# Substitutions in a minibinder against cytidine deaminase

The surface of cytidine deaminase covered by the binder was made of several loops and adjoining stretches of helix, with aromatic side chains lying among acidic residues and accessible backbone groups. The binder was a helical minibinder of 88 residues.

Target sequence: MTIESQLLEMLKQAAKDVSKNAYCRYSDFPVGAAVCGGSGKIYTGCNVENVSFGLTMCAERSAIFSAIAAGEKTIQAVVIFTPTESLTPPCGACRQVISEFGDDVQIVSFSNLNCSGPQSIQELLPSAFGTLNHSE

Starting binder sequence: GEVERILRRIRRIPFADQRRDLAAGLVLRYLREGRPELADRLAEAFAADEGDPGEAERVRRLAEVFAYMIHPEQIIRMALKRLRELAQ

Predicted structure:
Amino acid sequence: MTIESQLLEMLKQAAKDVSKNAYCRYSDFPVGAAVCGGSGKIYTGCNVENVSFGLTMCAERSAIFSAIAAGEKTIQAVVIFTPTESLTPPCGACRQVISEFGDDVQIVSFSNLNCSGPQSIQELLPSAFGTLNHSE
Amino acid sequence: GEVERILRRIRRIPFADQRRDLAAGLVLRYLREGRPELADRLAEAFAADEGDPGEAERVRRLAEVFAYMIHPEQIIRMALKRLRELAQ
Repeated sequence: MTIESQLLEMLKQAAKDVSKNAYCRYSDFPVGAAVCGGSGKIYTGCNVENVSFGLTMCAERSAIFSAIAAGEKTIQAVVIFTPTESLTPPCGACRQVISEFGDDVQIVSFSNLNCSGPQSIQELLPSAFGTLNHSE
Repeated sequence: GEVERILRRIRRIPFADQRRDLAAGLVLRYLREGRPELADRLAEAFAADEGDPGEAERVRRLAEVFAYMIHPEQIIRMALKRLRELAQ
């Protein structure tokens, strides 16, 4: 499944806008994320850091949790923005969380200079925990 | 050397959990740079400083957890910024 161009541009703008709200005093590394729920509605989130590093919350999960709290049952797309030259793909935990809400979730990472082509969550996490329960 | 300078800065942190977090972030940095021998040196030297040989394994495990749970670049940037602040 491919992301429609107009939807992708809306998601990119939303991710970029929300990144300005990042709580990133410990890294100066703002990240924004925008997700499209199954309904077609857009939700956003940014990274929220903590002095205890393990309590840091990634932008992607923040956006997904907002979508679920609003009543979405599935996620169609996730767009991630960093104001850097290089791209920031989702971390392992975020890939696992994304895979919980759709088999073919489309993921795009972009920065000030670069944009990835869309990738399926299947390409990024082919052995998600949910698939560990294969029938015998 | 570099590991010794890192440990001098880590010692300035009064809270053990924050010391371990910083050590783990810097271990992750070395692993991501393809320098596992420095990652091992840092983990072992940190454990010696803490007076607990088991800390070396805990720091290595924590670096693995960090790499999974959070963008590795973000953790590394947090660790490096903290290290710079401790130098000033």

All structures and effects described here came from computation, and none from experiment.

In the starting complex, binder helix 5 ran along the target loop from R25 to F29 and also reached target E49. Binder helices 2, 4 and 5 all touched target F53, while the end of helix 4 and the following loop lay against target T56, R61, T88, P89, G92 and A93. Each candidate was made from the incumbent, the best design at that point, and compared with it. Substitutions always refer to the binder.

## Helix 5 and the target's R25 to F29 loop

Candidate 1 carried F66W/R77H/K81N. In the incumbent, binder F66 rested on target F53, binder R77 lay against target S27 and F29, and binder K81 formed a salt bridge with target D28 and a hydrogen bond to the backbone of target R25. The candidate scored below the incumbent. W66 touched target F53 and G54, H77 kept the arginine's partners, and N81 hydrogen-bonded to target D28 and the Y26 backbone. Trading a charge pair for neutral hydrogen bonds may have been the cost, although the other substitutions could have contributed.

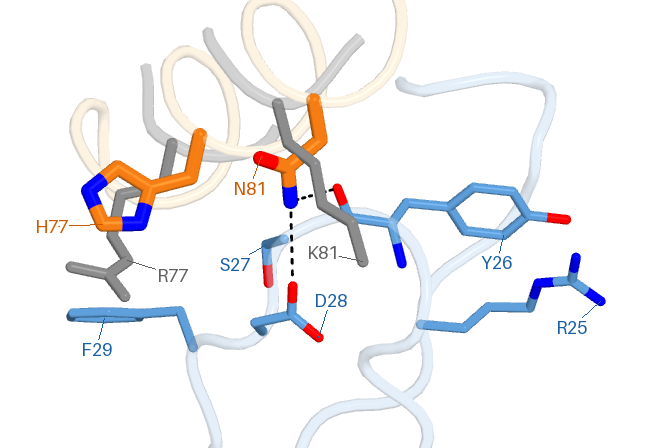
K81N and R77H beside target R25 to F29, with old side chains in gray, new ones in orange and target residues in blue. These views use one predicted model apiece and draw its polar contacts as dashes; the text follows the consensus of the predictions, so the two can differ.

Candidate 2 made K81A alone, removing the side chain that reached target R25 and D28. This was predicted to diminish binding. The alanine only grazed target Y26, which suggested that the lysine's length and positive charge were useful beside this acidic part of the loop.

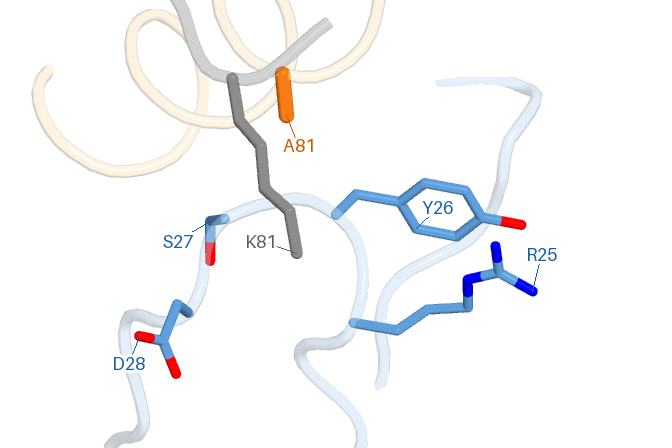
K81A with target R25, Y26, S27 and D28.

In candidate 3, Q74S/M78T/K81Y replaced that lysine and two more helix 5 residues. Binder Q74 had touched target F29 and hydrogen-bonded to target E49, and binder M78 had nestled among target Y26, S27, E49 and F53. By the model, the candidate was far less likely to bind. It could not be placed reliably on the target, so its contacts were unknown. Serine and threonine may have been too short to span the gaps that glutamine and methionine had filled.

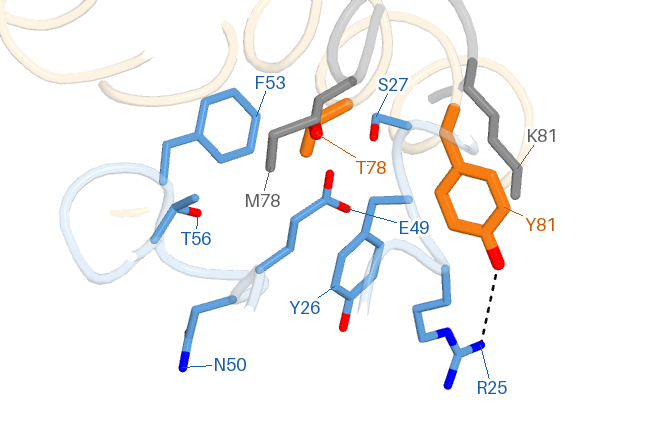
M78T and K81Y among target R25, Y26, S27, E49 and F53.

Candidate 4 combined I70M/R77I/K81Q. Binder I70, in the loop before helix 5, had leaned on target T56, while binder R77 and K81 had held the target's R25 to F29 loop. The set was predicted to destabilize the complex greatly, and no dependable binding geometry emerged. Removing two positive charges near target D28 was one plausible cause, inseparable here from the change at position 70.

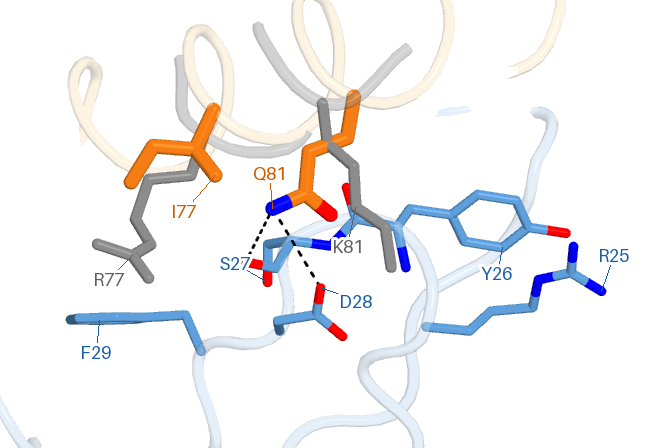
K81Q and R77I along target R25 to F29.

Candidate 5 introduced E73L/R77Y/M78L. Binder E73 and R77 had both touched target F29, and binder M78 had reached from target Y26 across to F53. It scored far below the incumbent, which was still the starting design. With its position on the target unresolved, any explanation was tentative, but a branched leucine and a bulky tyrosine might have fitted poorly where flexible side chains had been.

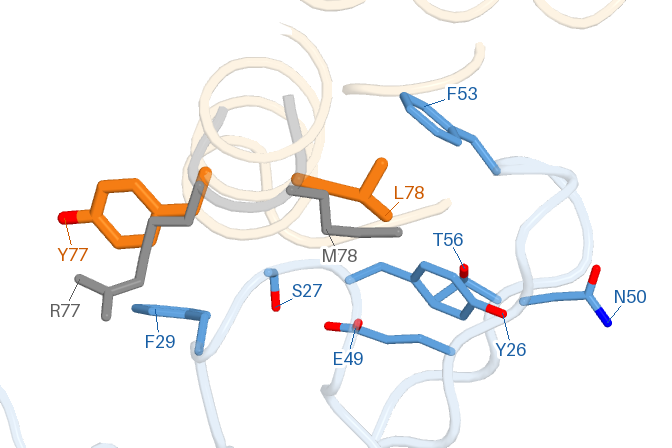
M78L and R77Y near target Y26, S27, F29, E49 and F53.

## The end of helix 4 and neighbouring positions

Candidate 6 made the single substitution Y68F. Binder Y68 lay against target G92 and A93 and was joined to them by backbone-to-backbone hydrogen bonding. Removing its hydroxyl was predicted to boost binding, and the candidate became the incumbent. F68 kept the same packing and hydrogen bonding, so the contacts did not explain the gain.

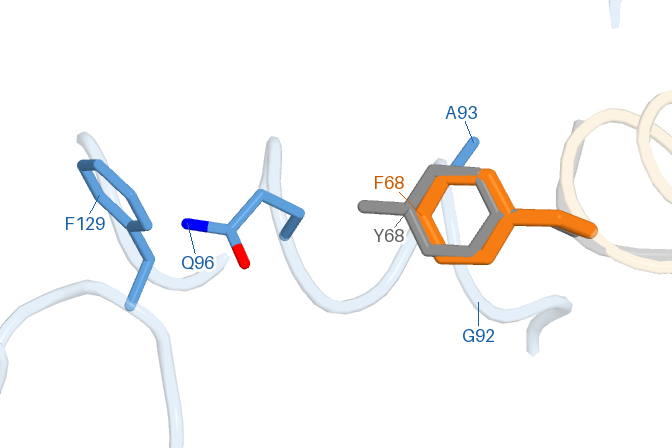
Y68F with target G92, A93, Q96 and F129.

Candidate 7 carried D21W/F68L/A79F. Binder D21, in helix 2, had touched target F53 and hydrogen-bonded to its backbone. Binder F68 had sat on target G92 and A93, and binder A79, in helix 5, had only brushed target F53. A large loss of binding was predicted, with no trustworthy arrangement of the two chains. Two large rings may have crowded target F53, though the loss of the aspartate's hydrogen bond or of the ring at 68 could also have mattered.

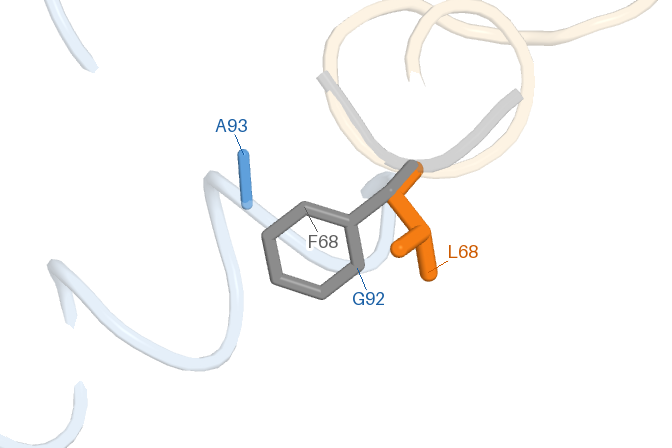
F68L beside target G92 and A93.

In candidate 8, E57A/F68Y/A87E returned tyrosine to the site on target G92 and A93. Binder E57 in helix 4 and A87 in helix 5 had made no lasting contact with the target. The candidate scored about level with the incumbent, so F68 was retained. A57 and E87 also stayed off the target, and Y68 made the same contacts as phenylalanine. Either the preference between the two rings was modest, or the other substitutions offset it.

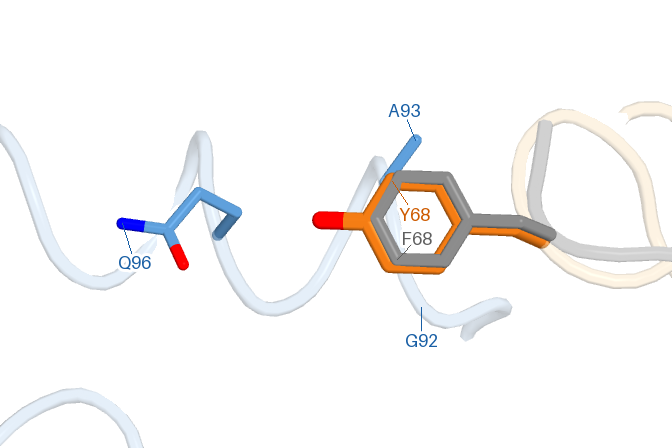
F68Y with target G92, A93 and Q96.

Candidate 9 combined F66M/I75L/A79P. Binder F66 and I75 had both pressed against target F53, with binder A79 at the fringe of that contact. The complex was predicted to be strongly destabilized, and the binder's placement was uncertain. Proline lacks the amide hydrogen needed within a helix and may have distorted helix 5, but its effect was not isolated from the changes at 66 and 75.

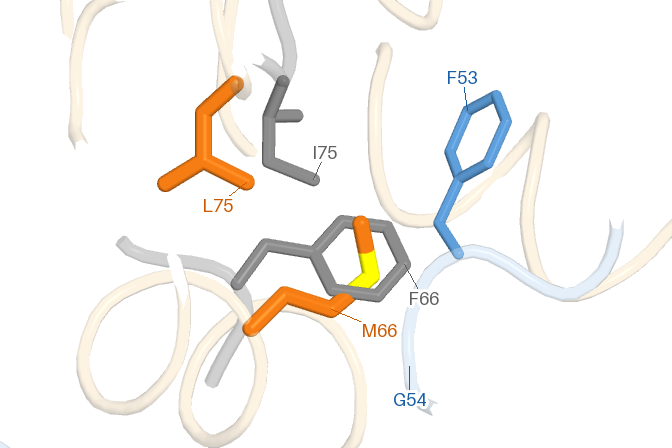
F66M and I75L next to target F53 and G54.

Candidate 10 introduced F68Q/H71N/M78Y. Binder F68 had covered target G92 and A93, the binder's loop residue H71 had touched target T88, and binder M78 had filled the space among target Y26, S27, E49 and F53. The model rated it much less likely to bind and gave no reliable complex. A rigid tyrosine may not have suited the methionine's space, and the other substitutions each removed a ring from the interface.

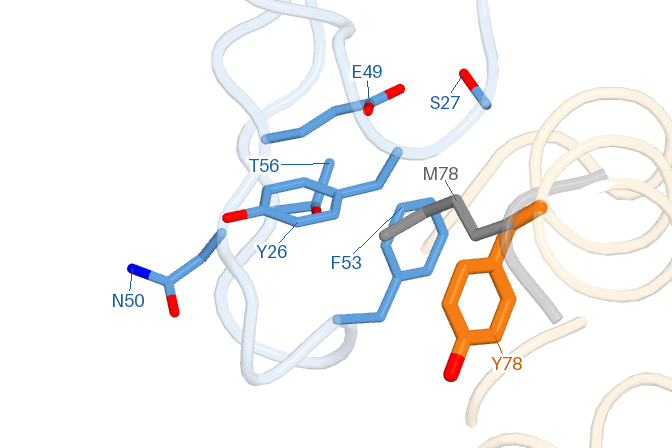
M78Y among target Y26, S27, E49, N50, F53 and T56.

Candidate 11 carried G25A/M69F/H71P. Binder G25, in helix 2, had no persistent target contact. Binder M69 had touched target A93 and hydrogen-bonded through its backbone to target R61, and binder H71 had rested on target T88. The candidate scored above the incumbent, and all three substitutions were carried forward. A25 now reached target F53, F69 preserved the methionine's contacts, and P71 lay against target C58, T88 and C91. Alanine favors helices more than glycine does and proline restricts a loop, so added packing and a stiffer backbone may both have helped. No single substitution could be credited.

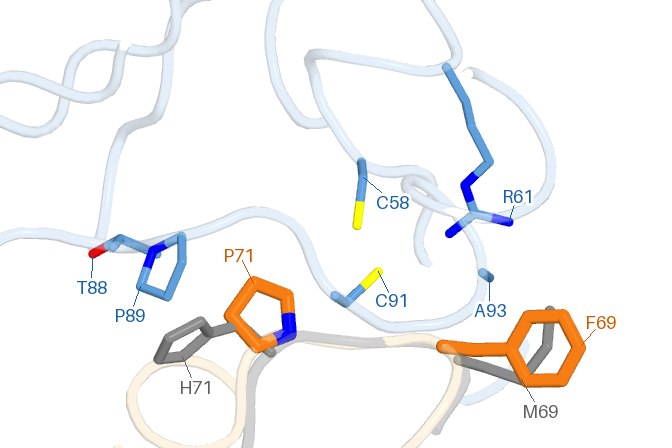
M69F and H71P with target C58, R61, T88, P89, C91 and A93.

## Contacts around target F53 and F29

Candidate 12 made D21V/L28V/E64M. Binder D21 had hydrogen-bonded to the backbone of target F53, whereas binder L28 in helix 2 had no regular partner and binder E64 in helix 4 only skimmed target L132. Predicted binding fell sharply, and no bound position could be assigned with confidence. Valine's side chain cannot form the aspartate's hydrogen bond, a possible cause shared with the tryptophan in candidate 7.

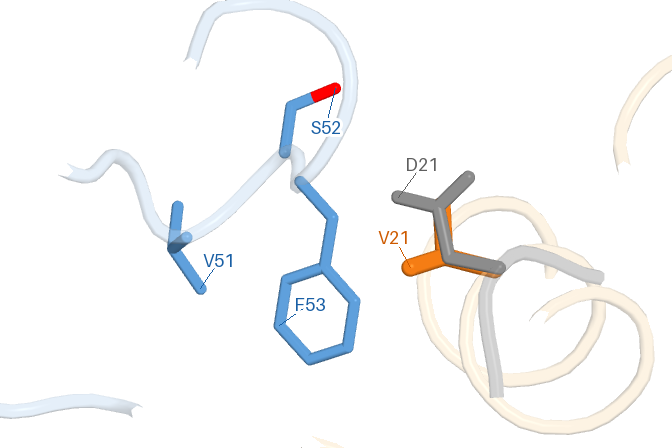
D21V beside target V51, S52 and F53.

In candidate 13, D21V/A25Y/E73Y altered two helix 2 residues that touched target F53, along with binder E73, which touched target F29. It scored far below the incumbent and yielded no dependable contacts. Besides the missing aspartate, a tyrosine in the space occupied by alanine's methyl group may have pushed helix 2 away from the target.

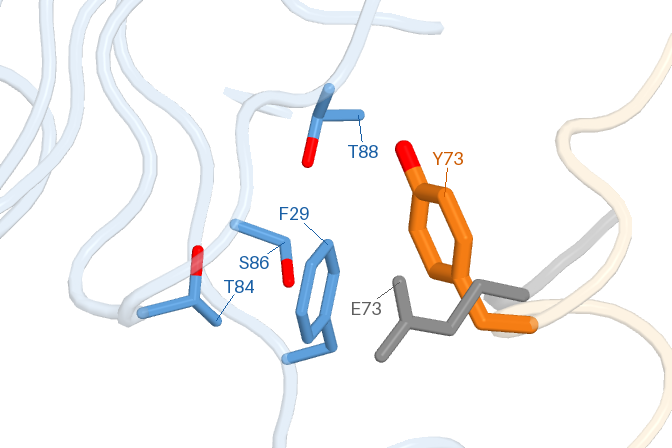
E73Y near target F29, T84, S86 and T88.

Candidate 14 combined I70M/E73N/R77I. Binder I70 had contacted target T56, binder E73 target F29, and binder R77 target S27 and F29. These substitutions were predicted to destabilize the complex severely, leaving its geometry undefined. I70M and R77I had also appeared in candidate 4, which cast suspicion on that pair without separating them.

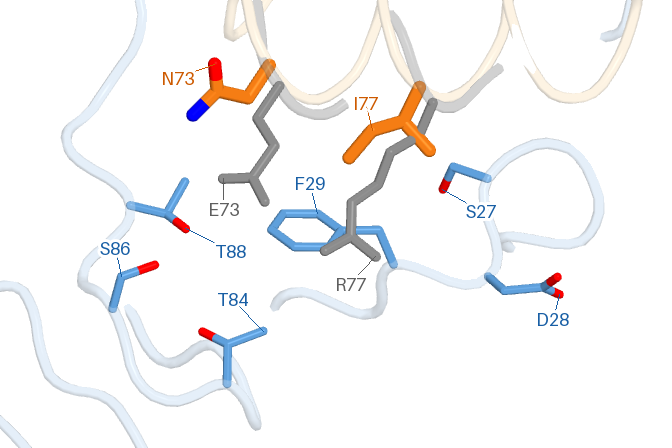
R77I and E73N with target S27, D28, F29, T84, S86 and T88.

Candidate 15 made Q74L alone, at the glutamine that lay on target F29 and hydrogen-bonded to target E49. By the model, it was less likely to bind. Leucine kept the contact with target F29 but lost the hydrogen bond, and binder P71 lost its contact with target T88. The position appeared to need a polar group able to reach target E49, consistent with the result for the short serine in candidate 3.

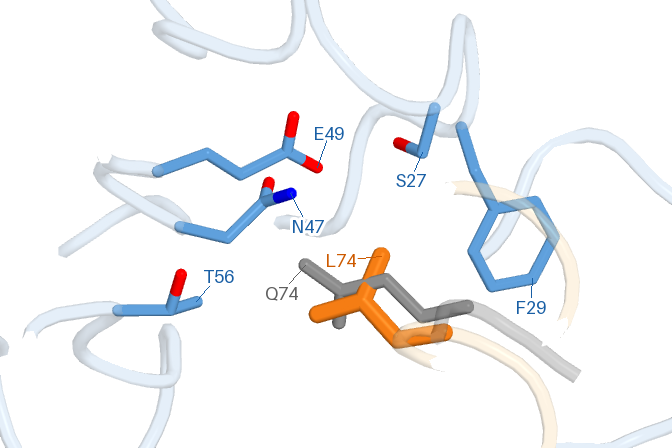
Q74L among target S27, F29, N47, E49 and T56.

## Helix 2 and the target's V51 to T56 segment

Candidate 16 carried F15D/Q18M/F68Y. Binder F15, in a loop, had no sustained target contact, binder Q18 in helix 2 had scarcely reached target V51, and binder F68 had lain on target G92 and A93. The set was predicted to stabilize the complex, and this candidate became the incumbent. M18 settled against target V51, D15 remained off the target, and Y68 kept the existing contacts. Elsewhere, binder K81 gained contact with target Y26, and binder R82 now touched target F53 and hydrogen-bonded to the target V51 backbone. A nonpolar methionine against valine offered a plausible explanation, but Q18M was not tested alone.

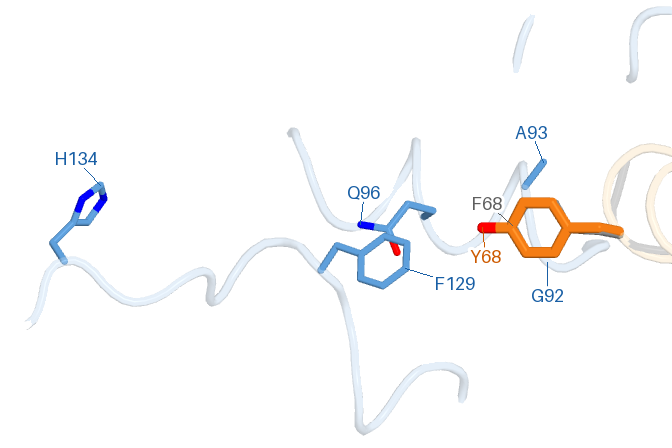
F68Y with target G92, A93, Q96, F129 and H134.

Candidate 17 introduced I70R/E73D/M78K. Binder I70 had touched target T56, binder E73 target F29, and binder M78 target Y26, S27, E49 and F53. The model made it far less likely to bind and found no convincing placement. Partly burying two new positive charges at sites previously filled by nonpolar side chains was probably costly, even with target E49 nearby.

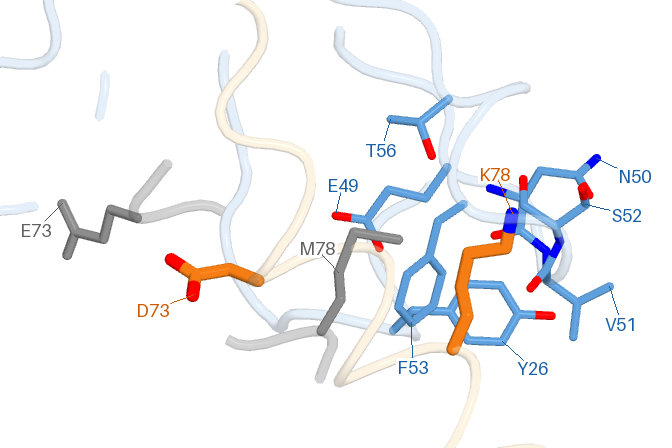
M78K and E73D, laid onto the earlier design's pose, with target Y26, E49 to F53 and T56.

Candidate 18 made A25L/I70K/I75L. Binder A25 and I75 had both rested on target F53, and binder I70 on target T56. It scored far below the incumbent, and its contacts could not be established. Leucine may have been too large at 25 or differently shaped from what 75 required, and lysine placed a charge at a packing site.

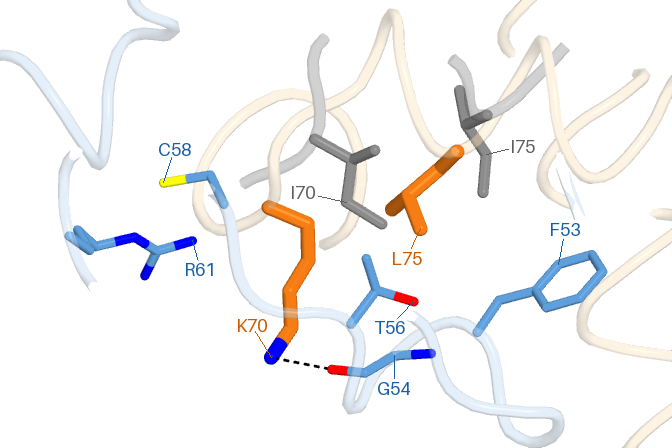
I70K and I75L near target F53, G54, T56, C58 and R61.

## The whole interface

Candidate 16 was the best design overall. It scored far above the starting design, and its interface was predicted with confidence. It differed from the start by F15D/Q18M/G25A/M69F/H71P, position 68 having returned to tyrosine.

Final binder sequence: GEVERILRRIRRIPDADMRRDLAAALVLRYLREGRPELADRLAEAFAADEGDPGEAERVRRLAEVFAYFIPPEQIIRMALKRLRELAQ

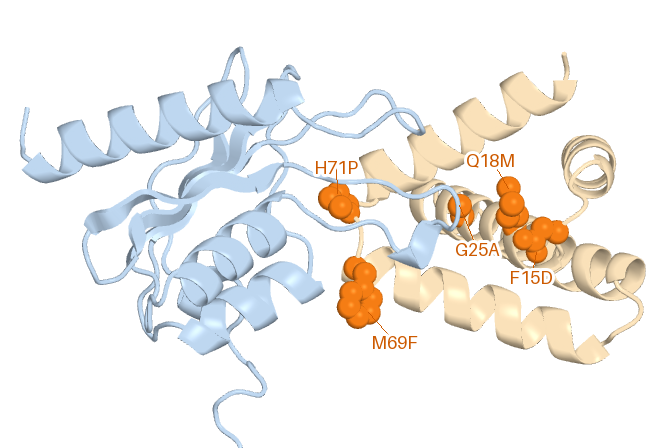
The final complex, with the target in pale blue, the binder in pale orange and side chains that differ from the start as orange spheres.

The predictions favored a binder that surrounded target F53, using D21 for a hydrogen bond to its backbone, a small alanine at 25, and nonpolar F66, I75 and M78. Binder M18 and R82 extended this patch to target V51. Along helix 5, single substitutions gave the clearest support for a glutamine at 74 to reach target E49 and a lysine at 81 to pair with target D28, while the long side chains of binder E73 and R77 covered target F29. At the end of helix 4, tyrosine or phenylalanine served at 68, followed in the best design by phenylalanine at 69, isoleucine at 70 and a loop proline at 71.

The predictions disfavored removing the polar ends of binder Q74 and K81. They also went against designs that replaced binder D21, I70, R77 or M78, put bulky residues at 25 or 79, or placed proline within helix 5, although these cautions rested on combined substitutions and were less certain for any one position.